The site on this target asks a binder to solve two problems at once. Strands present a tryptophan, a histidine and a phenylalanine, which offer flat aromatic surface, yet lysines and arginines stand among them, with a lone glutamate nearby. Beside the strands, a loop offers exposed backbone, another lysine and an isoleucine. A binder must cover the greasy parts without leaving the charges unanswered. The target is a bacterial protein of the DUF2188 family, possibly one domain of a longer chain, and the binder is a nanobody. Every structure and every outcome described here was computed by a prediction model; none was measured.

Target sequence: MANSNNYWTHQRPDGTWATKREGGTNASSVSPTQAEEWERNKELARESGGEAFLTNREHKIRERNTYGNDPRKTKG

Starting nanobody sequence: QVQLVESGGGVVQPGRSLRLSCAASGSTANIASMGWYRQAPGKQRELVASILIVVDETNYADSVKGRFTISRDNSKNTMYLQMNSLKPEDTAVYYCYAVDYLAGGYSPNKKYEYWGQGTQVTVSS

Co-folded model of the target and the binder:
């Protein structure tokens, strides 16, 4: 299965910030600032159980959060 | 390890075109992004163009928008920079780079960035 739970945040040419799921075609989220969009990326990656990546304008990785073994499921 | 080899540099007259190539070899399956920097004599190294491969997004420096195009050939692990309408101000050594995301690309040592040797582009009458 080739689906990825990873999300990548990058800056758009207009200065806004967007997050896309790895292998996806459309932005999952767009925000005016890096800080706002990074928080939204982390929410998406937490829900998917994958990783959140933040890149700069050079597409180099600046931050990375991993959620793959997160036991935050509700109490049963 | 990833090895990057640039080619296609040379001397051309203003207004002409060049196409740079960056061939990637070795452990290339997890490259997240690739791009081009350049450094002119007496100037700081600057971003020219980059592609975030994992989500297919490109970025360009303002000075080259509309004239340069970054692209990839997935079948050959090769990135290209098509440089049209060249100006004397584009004269520089052009460097290819790549970022590997499975090796922990957020490391303080940045050992997961790979660089080519550089190729000279000279735009002169």
């Amino acid at each position: 299965m080739a689906n990825s739970n990873n999300y990548w945040t990058h800056q758009r040419p207009d200065g806004t910030w967007a997050t896309k799921r790895e292998g996806g075609t459309n932005a999952s989220s767009v925000s005016p600032t890096q800080a706002e969009e990074w928080e939204r990326n982390k929410e998406l990656a937490r829900e998917s159980g994958g990783e959140a990546f933040l890149t700069n304008r050079e597409h180099k990785i600046r931050e990375r959060n991993t959620y793959g073994n997160d036991p935050r499921k509700t109490k049963g | 390890q990833v090895q990057l080899v640039e080619s296609g540099g040379g001397v051309v007259q203003p207004g002409r075109s060049l196409r740079l190539s960056c061939a990637a070899s070795g452990s290339t399956a997890n490259i997240a992004s690739m791009g081009w920097y350049r450094q002119a004599p007496g100037k700081q190294r600057e971003l020219v163009a980059s592609i975030l491969i994992v989500v297919d997004e490109t970025n360009y420096a303002d000075s080259v928008k509309g004239r340069f195009t970054i692209s990839r050939d997935n079948s050959k692990n090769t990135m290209y920079l098509q440089m049209n309408s060249l100006k004397p101000e584009d004269t520089a050594v052009y460097y290819c780079y790549a970022v590997d995301y499975l090796a922990g690309g957020y490391s303080p040592n940045k050992k997961y960035e790979y660089w080519g040797q550089g190729t000279q582009v000279t735009v002169s009458s």

Residues are numbered sequentially along each chain as shown. In the starting model, the binder's second CDR lay across the strands: Leu52, Val54 and Val55 covered target Trp8, while Glu57 formed a salt bridge with target Lys20. Ser33 and Ser50 reached the loop around target His59. The long third CDR supplied Tyr97, Val99 and Tyr101, and Glu113 paired with target Lys60. This design was the first reference.

The first variant carried arginine in place of Tyr101. The tyrosine had rested against target Trp8 and Phe53, hydrogen-bonded to target Glu22, and made a backbone hydrogen bond to target Arg64. The variant was a better predicted binder, and became the reference. Arg101 kept both aromatic neighbors and the backbone bond, and formed a salt bridge with Glu22. Opposite charge probably suited that glutamate better than a neutral hydroxyl did.

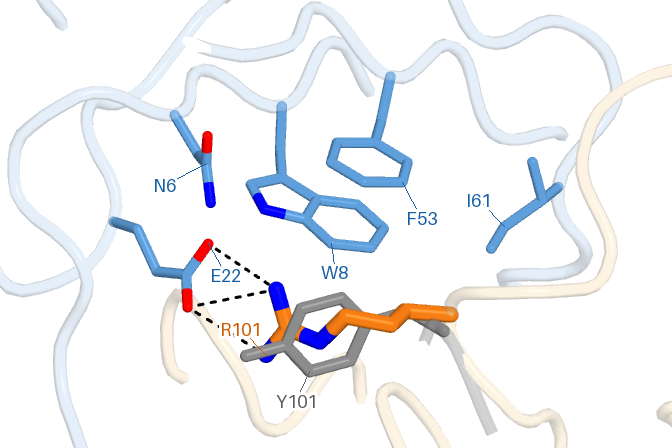
Arginine in place of Tyr101, with the old side chain in gray, the new one in orange and target residues including Trp8, Glu22 and Phe53 in blue. Throughout, dashed lines are the polar contacts of just the one model drawn; the text counts only contacts that most of the models share.

Next came asparagine in place of Ser33 together with leucine in place of Ala103. Ser33 had touched target His59 and hydrogen-bonded to its backbone; Ala103 had lain against target Ile61. The model expected far weaker binding, so the reference stood. It also gave no reliable placement for either new residue, so the contacts cannot explain the drop. Both replacements are larger than what they replaced, and crowding is one possibility.

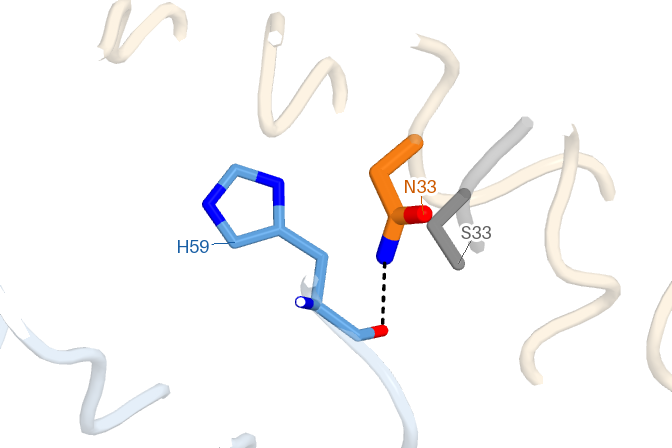
Asparagine in place of Ser33, beside target His59.

A further variant paired aspartate in place of Ala32 with threonine in place of Val55. Ala32 had sat against target Trp8; Val55 had covered Trp8 and target Lys20, with a backbone hydrogen bond to Lys20. This was a much poorer predicted binder, and neither edit was kept. Asp32 still met Trp8, while Thr55 held on to Lys20 but lost the tryptophan. Glu57 gained a hydrogen bond to target His10, yet Glu113 lost its salt bridge with Lys60. Both edits put more polar side chains near an aromatic surface, which may have hurt, though their shares cannot be separated.

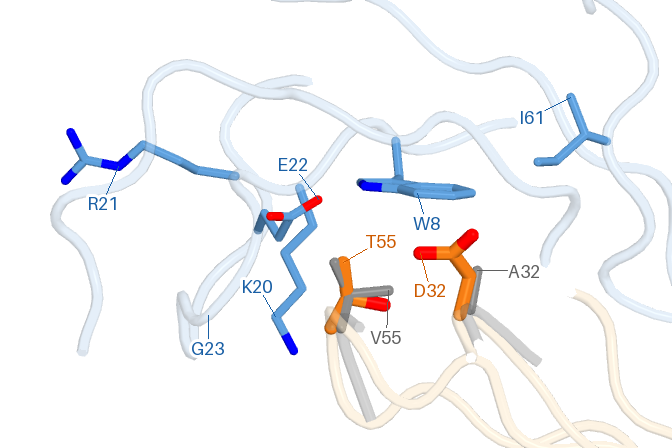
Aspartate in place of Ala32 and threonine in place of Val55, near target Trp8, Lys20 and Glu22.

Glycine in place of Asn30 was then combined with isoleucine in place of Glu113. Asn30 had no steady contact with the target, whereas Glu113 lay against target Lys60 and formed a salt bridge with it. Predicted binding was essentially unchanged, and the reference stayed as it was. Ile113 only grazed Lys60, and Tyr97 and Val99 each gave up a contact in the same loop. On contacts alone one would expect a loss, so they do not account for the tie.

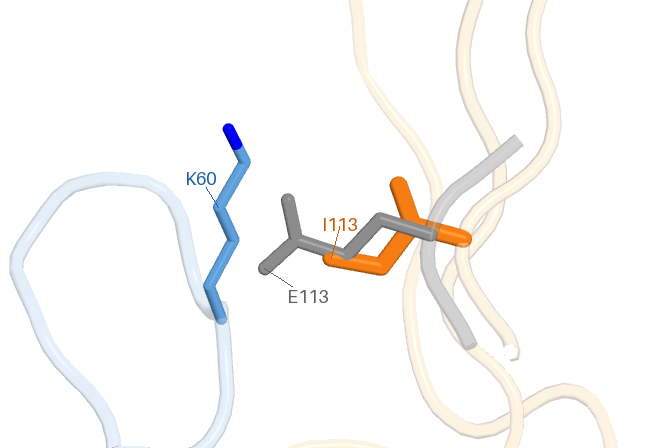
Isoleucine in place of Glu113, beside target Lys60.

Two edits in the third CDR followed: aspartate in place of Tyr97 and glutamine in place of Val99. Tyr97 had hydrogen-bonded to the backbone of target Glu58 and rested on target Lys60; Val99 had lain against Lys60 and target Ile61. The pair was predicted to strengthen binding, and both edits were carried forward. Asp97 formed a salt bridge with Lys60, and Gln99 kept its neighbors while its side chain hydrogen-bonded to the backbone of Ile61. New polar pairings with a lysine and an exposed backbone plausibly explain the gain, but the edits were not tested apart.

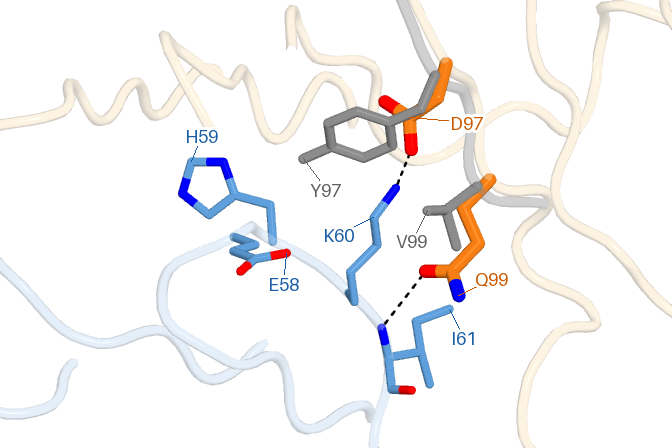
Aspartate in place of Tyr97 and glutamine in place of Val99, near target Glu58, Lys60 and Ile61.

With that reference, phenylalanine in place of Gln99 was tried alongside glutamine in place of Gly104. Gln99 made the contacts just described, and Gly104 only skimmed target Arg64. The result was a predicted loss, and the reference remained. Phe99 still covered Lys60 and Ile61 but had no hydrogen bond to the Ile61 backbone. Gln104 reached Ile61 and Arg64, while Leu102 lost its backbone bond to Arg64. Losing polar pairings may have outweighed the added surface.

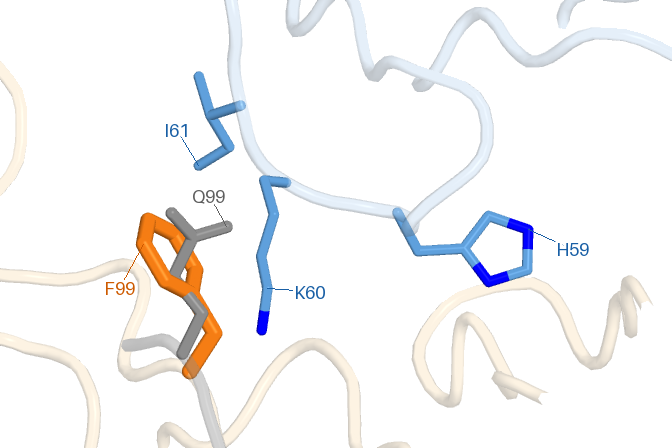
Phenylalanine in place of Gln99, near target His59, Lys60 and Ile61.

Another variant had glutamate in place of Asp100 and alanine in place of Glu113. Asp100 had made only slight contact with target Ile61, and Glu113 held its salt bridge with target Lys60. The model rated this one less likely to bind, and nothing was carried forward. Glu100 touched Ile61 as lightly as before, but Ala113 had no steady contact, and Arg101 and Leu102 both lost backbone bonds to Arg64. The short alanine left Lys60 without a partner at this position, which may have contributed.

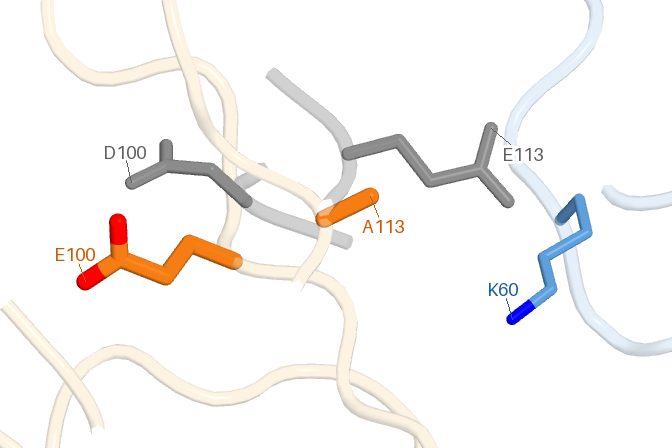
Glutamate in place of Asp100 and alanine in place of Glu113, near target Lys60.

Valine in place of Leu52 came with glycine in place of Ala103. Leu52 had touched target Trp8, His10, Thr55 and His59 and made a backbone hydrogen bond to His59; Ala103 had sat against target Ile61. Predicted binding fell sharply, so the reference held. Val52 met only Trp8 and His59 and lacked the backbone bond, while Gly103 left Ile61. Both side chains were trimmed, and the lost nonpolar surface is a likely part of the cost.

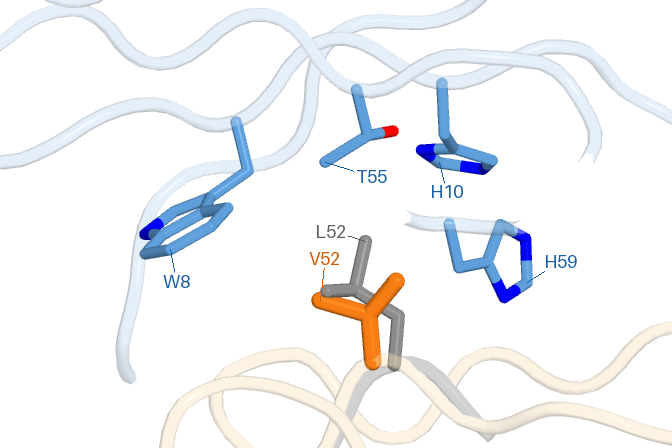
Valine in place of Leu52, near target Trp8, His10, Thr55 and His59.

The following variant joined glycine in place of Ser33 to lysine in place of Arg101. Ser33 bonded to the backbone of target His59 and lay against that residue; Arg101 covered target Trp8, paired with target Glu22 and made its backbone bond to Arg64. It was a poorer predicted binder, and neither edit was adopted. Lys101 reproduced all the listed contacts of the arginine, whereas Gly33 made none that lasted. The missing serine side chain is therefore the more visible loss, though the lysine's share is unknown.

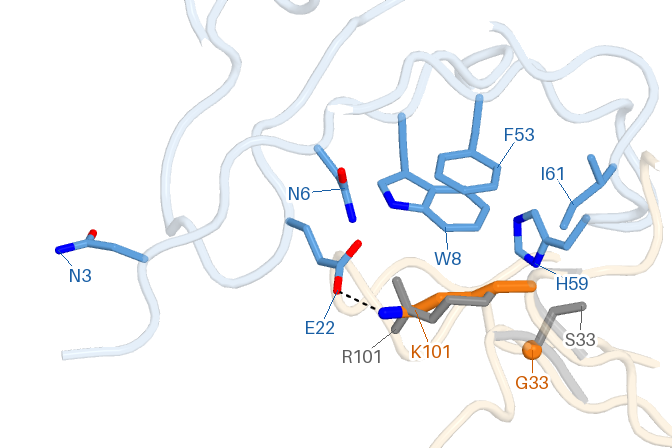
Glycine in place of Ser33 and lysine in place of Arg101, near target Trp8, Glu22 and His59.

Isoleucine in place of Val55 was tested alone. The valine covered target Trp8 and Lys20 and made a backbone hydrogen bond to Lys20. The model saw no real difference, and the valine stayed in the reference. Ile55 kept those contacts and added target His10, but Leu52 gave up His10 and Glu57 no longer lay against Lys20, though its salt bridge remained. The larger side chain seems to have traded contacts with its neighbors.

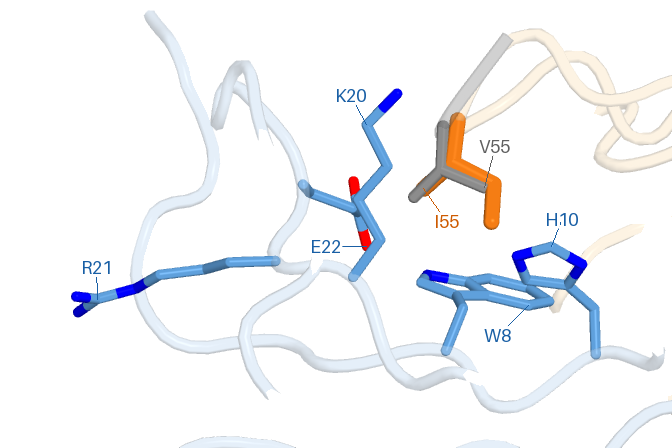
Isoleucine in place of Val55, near target Trp8, His10 and Lys20.

Methionine in place of Asp100 was paired with asparagine in place of Arg101. Asp100 made only slight contact with target Ile61; Arg101 provided the Trp8 contact, the Glu22 salt bridge and the backbone bond to Arg64. This combination was predicted to weaken binding, and the reference was retained. Met100 did no more than Asp100 had, while Asn101 touched Trp8 and Phe53 but lost both the salt bridge and the backbone bond. An uncharged side chain leaves Glu22 unanswered, a plausible source of the loss.

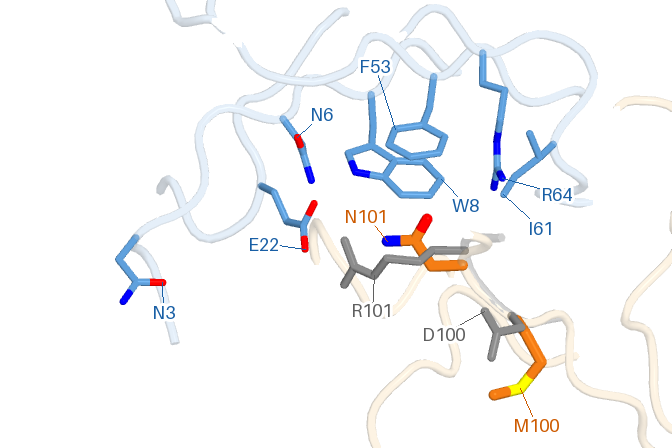
Methionine in place of Asp100 and asparagine in place of Arg101, near target Trp8, Glu22, Phe53 and Arg64.

Leucine in place of Gly104 was a single edit at a position whose glycine only brushed target Arg64. It came out level with the reference and was not carried forward. Leu104 lay against target Ile61 and Arg64, but Ala103 lost its own contact with Ile61. One nonpolar contact appears to have replaced another.

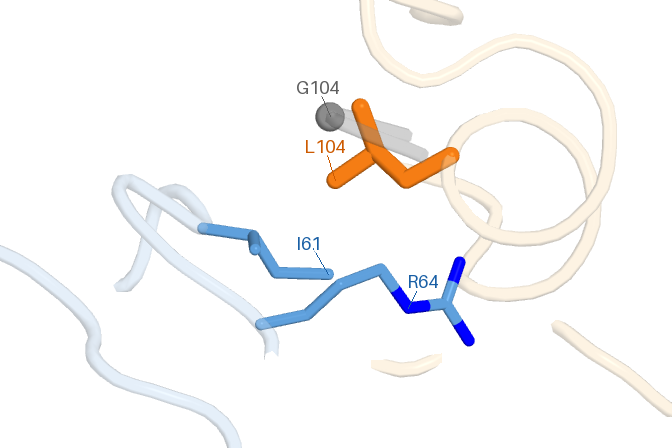
Leucine in place of Gly104, near target Ile61 and Arg64, with the old binder laid onto the new pose.

Isoleucine in place of Val55 returned, now with leucine in place of Glu113. The valine covered target Trp8 and Lys20, and the glutamate held its salt bridge with target Lys60. Here the model predicted a gain, and both edits entered the reference. Ile55 again reached Trp8, His10 and Lys20, while Leu113 lay against Lys60. Since the isoleucine alone had changed nothing, the leucine, or its combination with the isoleucine, probably mattered. With Asp97 still paired to Lys60, a nonpolar neighbor may suit the lysine's carbon chain better than a second acid.

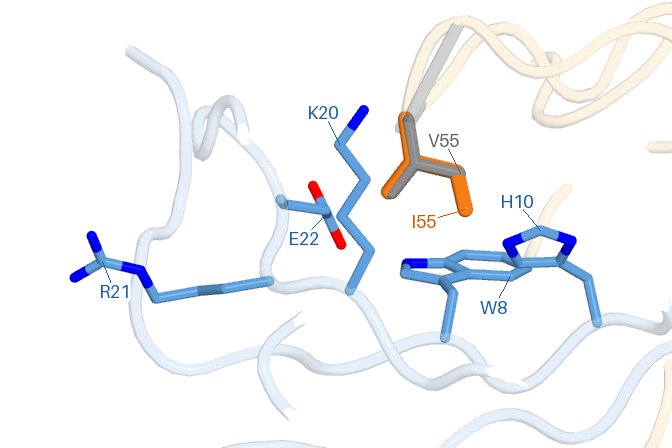
Isoleucine in place of Val55, near target Trp8, His10 and Lys20.

Histidine in place of Ile55 was then combined with glutamine in place of Leu102. Ile55 made the contacts just given, plus a backbone bond to Lys20; Leu102 made a backbone hydrogen bond to target Arg64. The variant was less likely to bind, by the model, and was set aside. His55 still met Trp8 and Lys20, and its side chain bonded to the backbone of target Arg21, but the backbone bond to Lys20 was gone. Gln102 kept its bond to Arg64. A more polar ring was probably a poorer match for the nonpolar part of this surface.

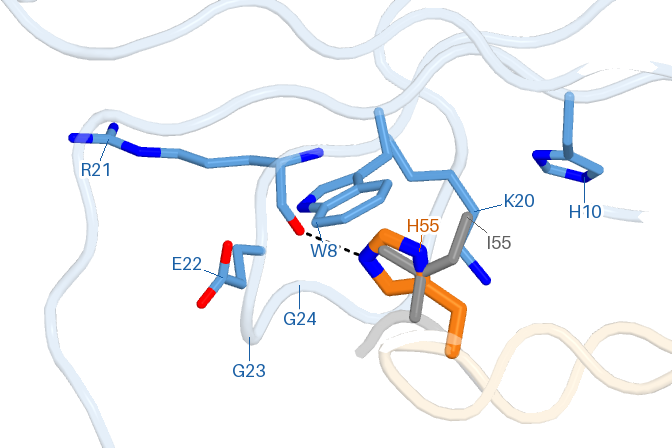
Histidine in place of Ile55, near target Trp8, Lys20 and Arg21.

Phenylalanine in place of Leu52 accompanied tyrosine in place of Leu102. Leu52 lay against target Trp8, Thr55 and His59 and made a backbone bond to His59; Leu102 made its backbone bond to target Arg64. A large predicted loss followed, and the reference was unchanged. Neither new residue was placed reliably, so no contact explains the result. Two bulky rings may simply not have fitted.

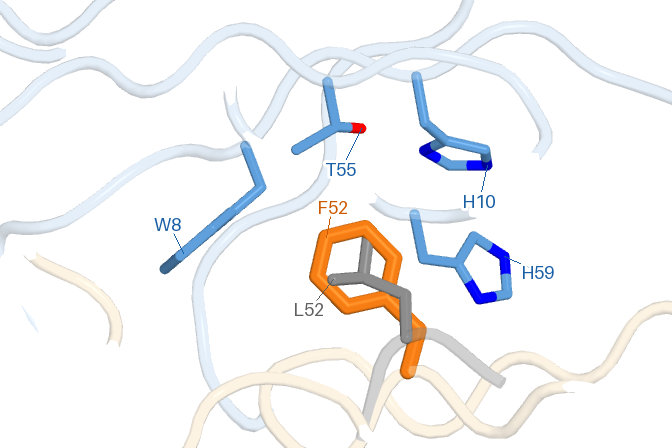
Phenylalanine in place of Leu52, near target Trp8, His10, Thr55 and His59.

Arginine in place of Glu57 was tried with proline in place of Leu113. Glu57 touched target His10 and formed a salt bridge with target Lys20; Leu113 rested on target Lys60. The pair made a poorer predicted binder, and the reference stood. Arg57 still met His10 but placed positive charge near Lys20, and Pro113 had no steady contact. Like charges repel, a probable part of the loss, alongside the missing contact at Lys60.

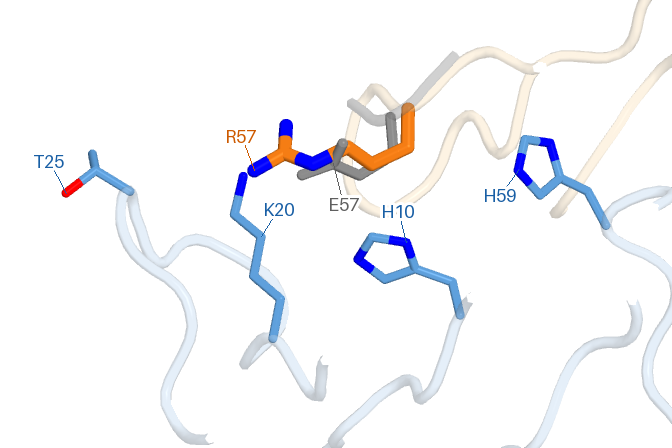
Arginine in place of Glu57, near target His10, Lys20 and His59.

The best design overall was therefore the variant that brought in Ile55 and Leu113, on top of Arg101, Asp97 and Gln99. The model rated it a far better predicted binder than the starting nanobody.

Final nanobody sequence: QVQLVESGGGVVQPGRSLRLSCAASGSTANIASMGWYRQAPGKQRELVASILIVIDETNYADSVKGRFTISRDNSKNTMYLQMNSLKPEDTAVYYCDAQDRLAGGYSPNKKYLYWGQGTQVTVSS

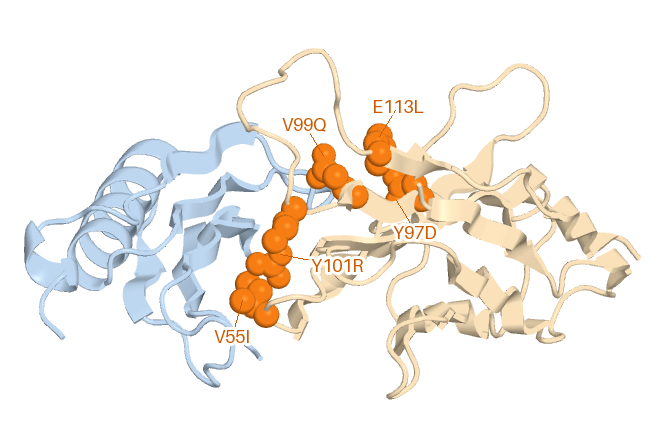
The whole final complex, with the target in pale blue, the binder in pale orange and the side chains that differ from the start as orange spheres.

For this target, the predictions favor a binder that covers Trp8 with medium-sized nonpolar side chains and answers each nearby charge with its opposite. In the second CDR, position 55 accepted valine or isoleucine equally, while variants with threonine or histidine there fared worse, each alongside another edit. Leucine at 52 looks well sized: valine and phenylalanine both came with large predicted losses, again in pairs. Glutamate at 57 suits Lys20, and a positive charge there is best avoided.

In the third CDR, arginine at 101 satisfies Glu22 beside Trp8; lysine and asparagine appeared only in poorer pairs, so the lysine in particular remains open. Aspartate at 97 and glutamine at 99 work as a pair, giving Lys60 a charge partner and Ile61 a backbone bond. With that aspartate present, leucine at 113 is favored, whereas alanine and proline lost contact with Lys60. Serine at 33 is worth keeping near His59, since neither asparagine nor glycine came through well, though neither was tested alone. Position 104 looks tolerant, as leucine there changed nothing.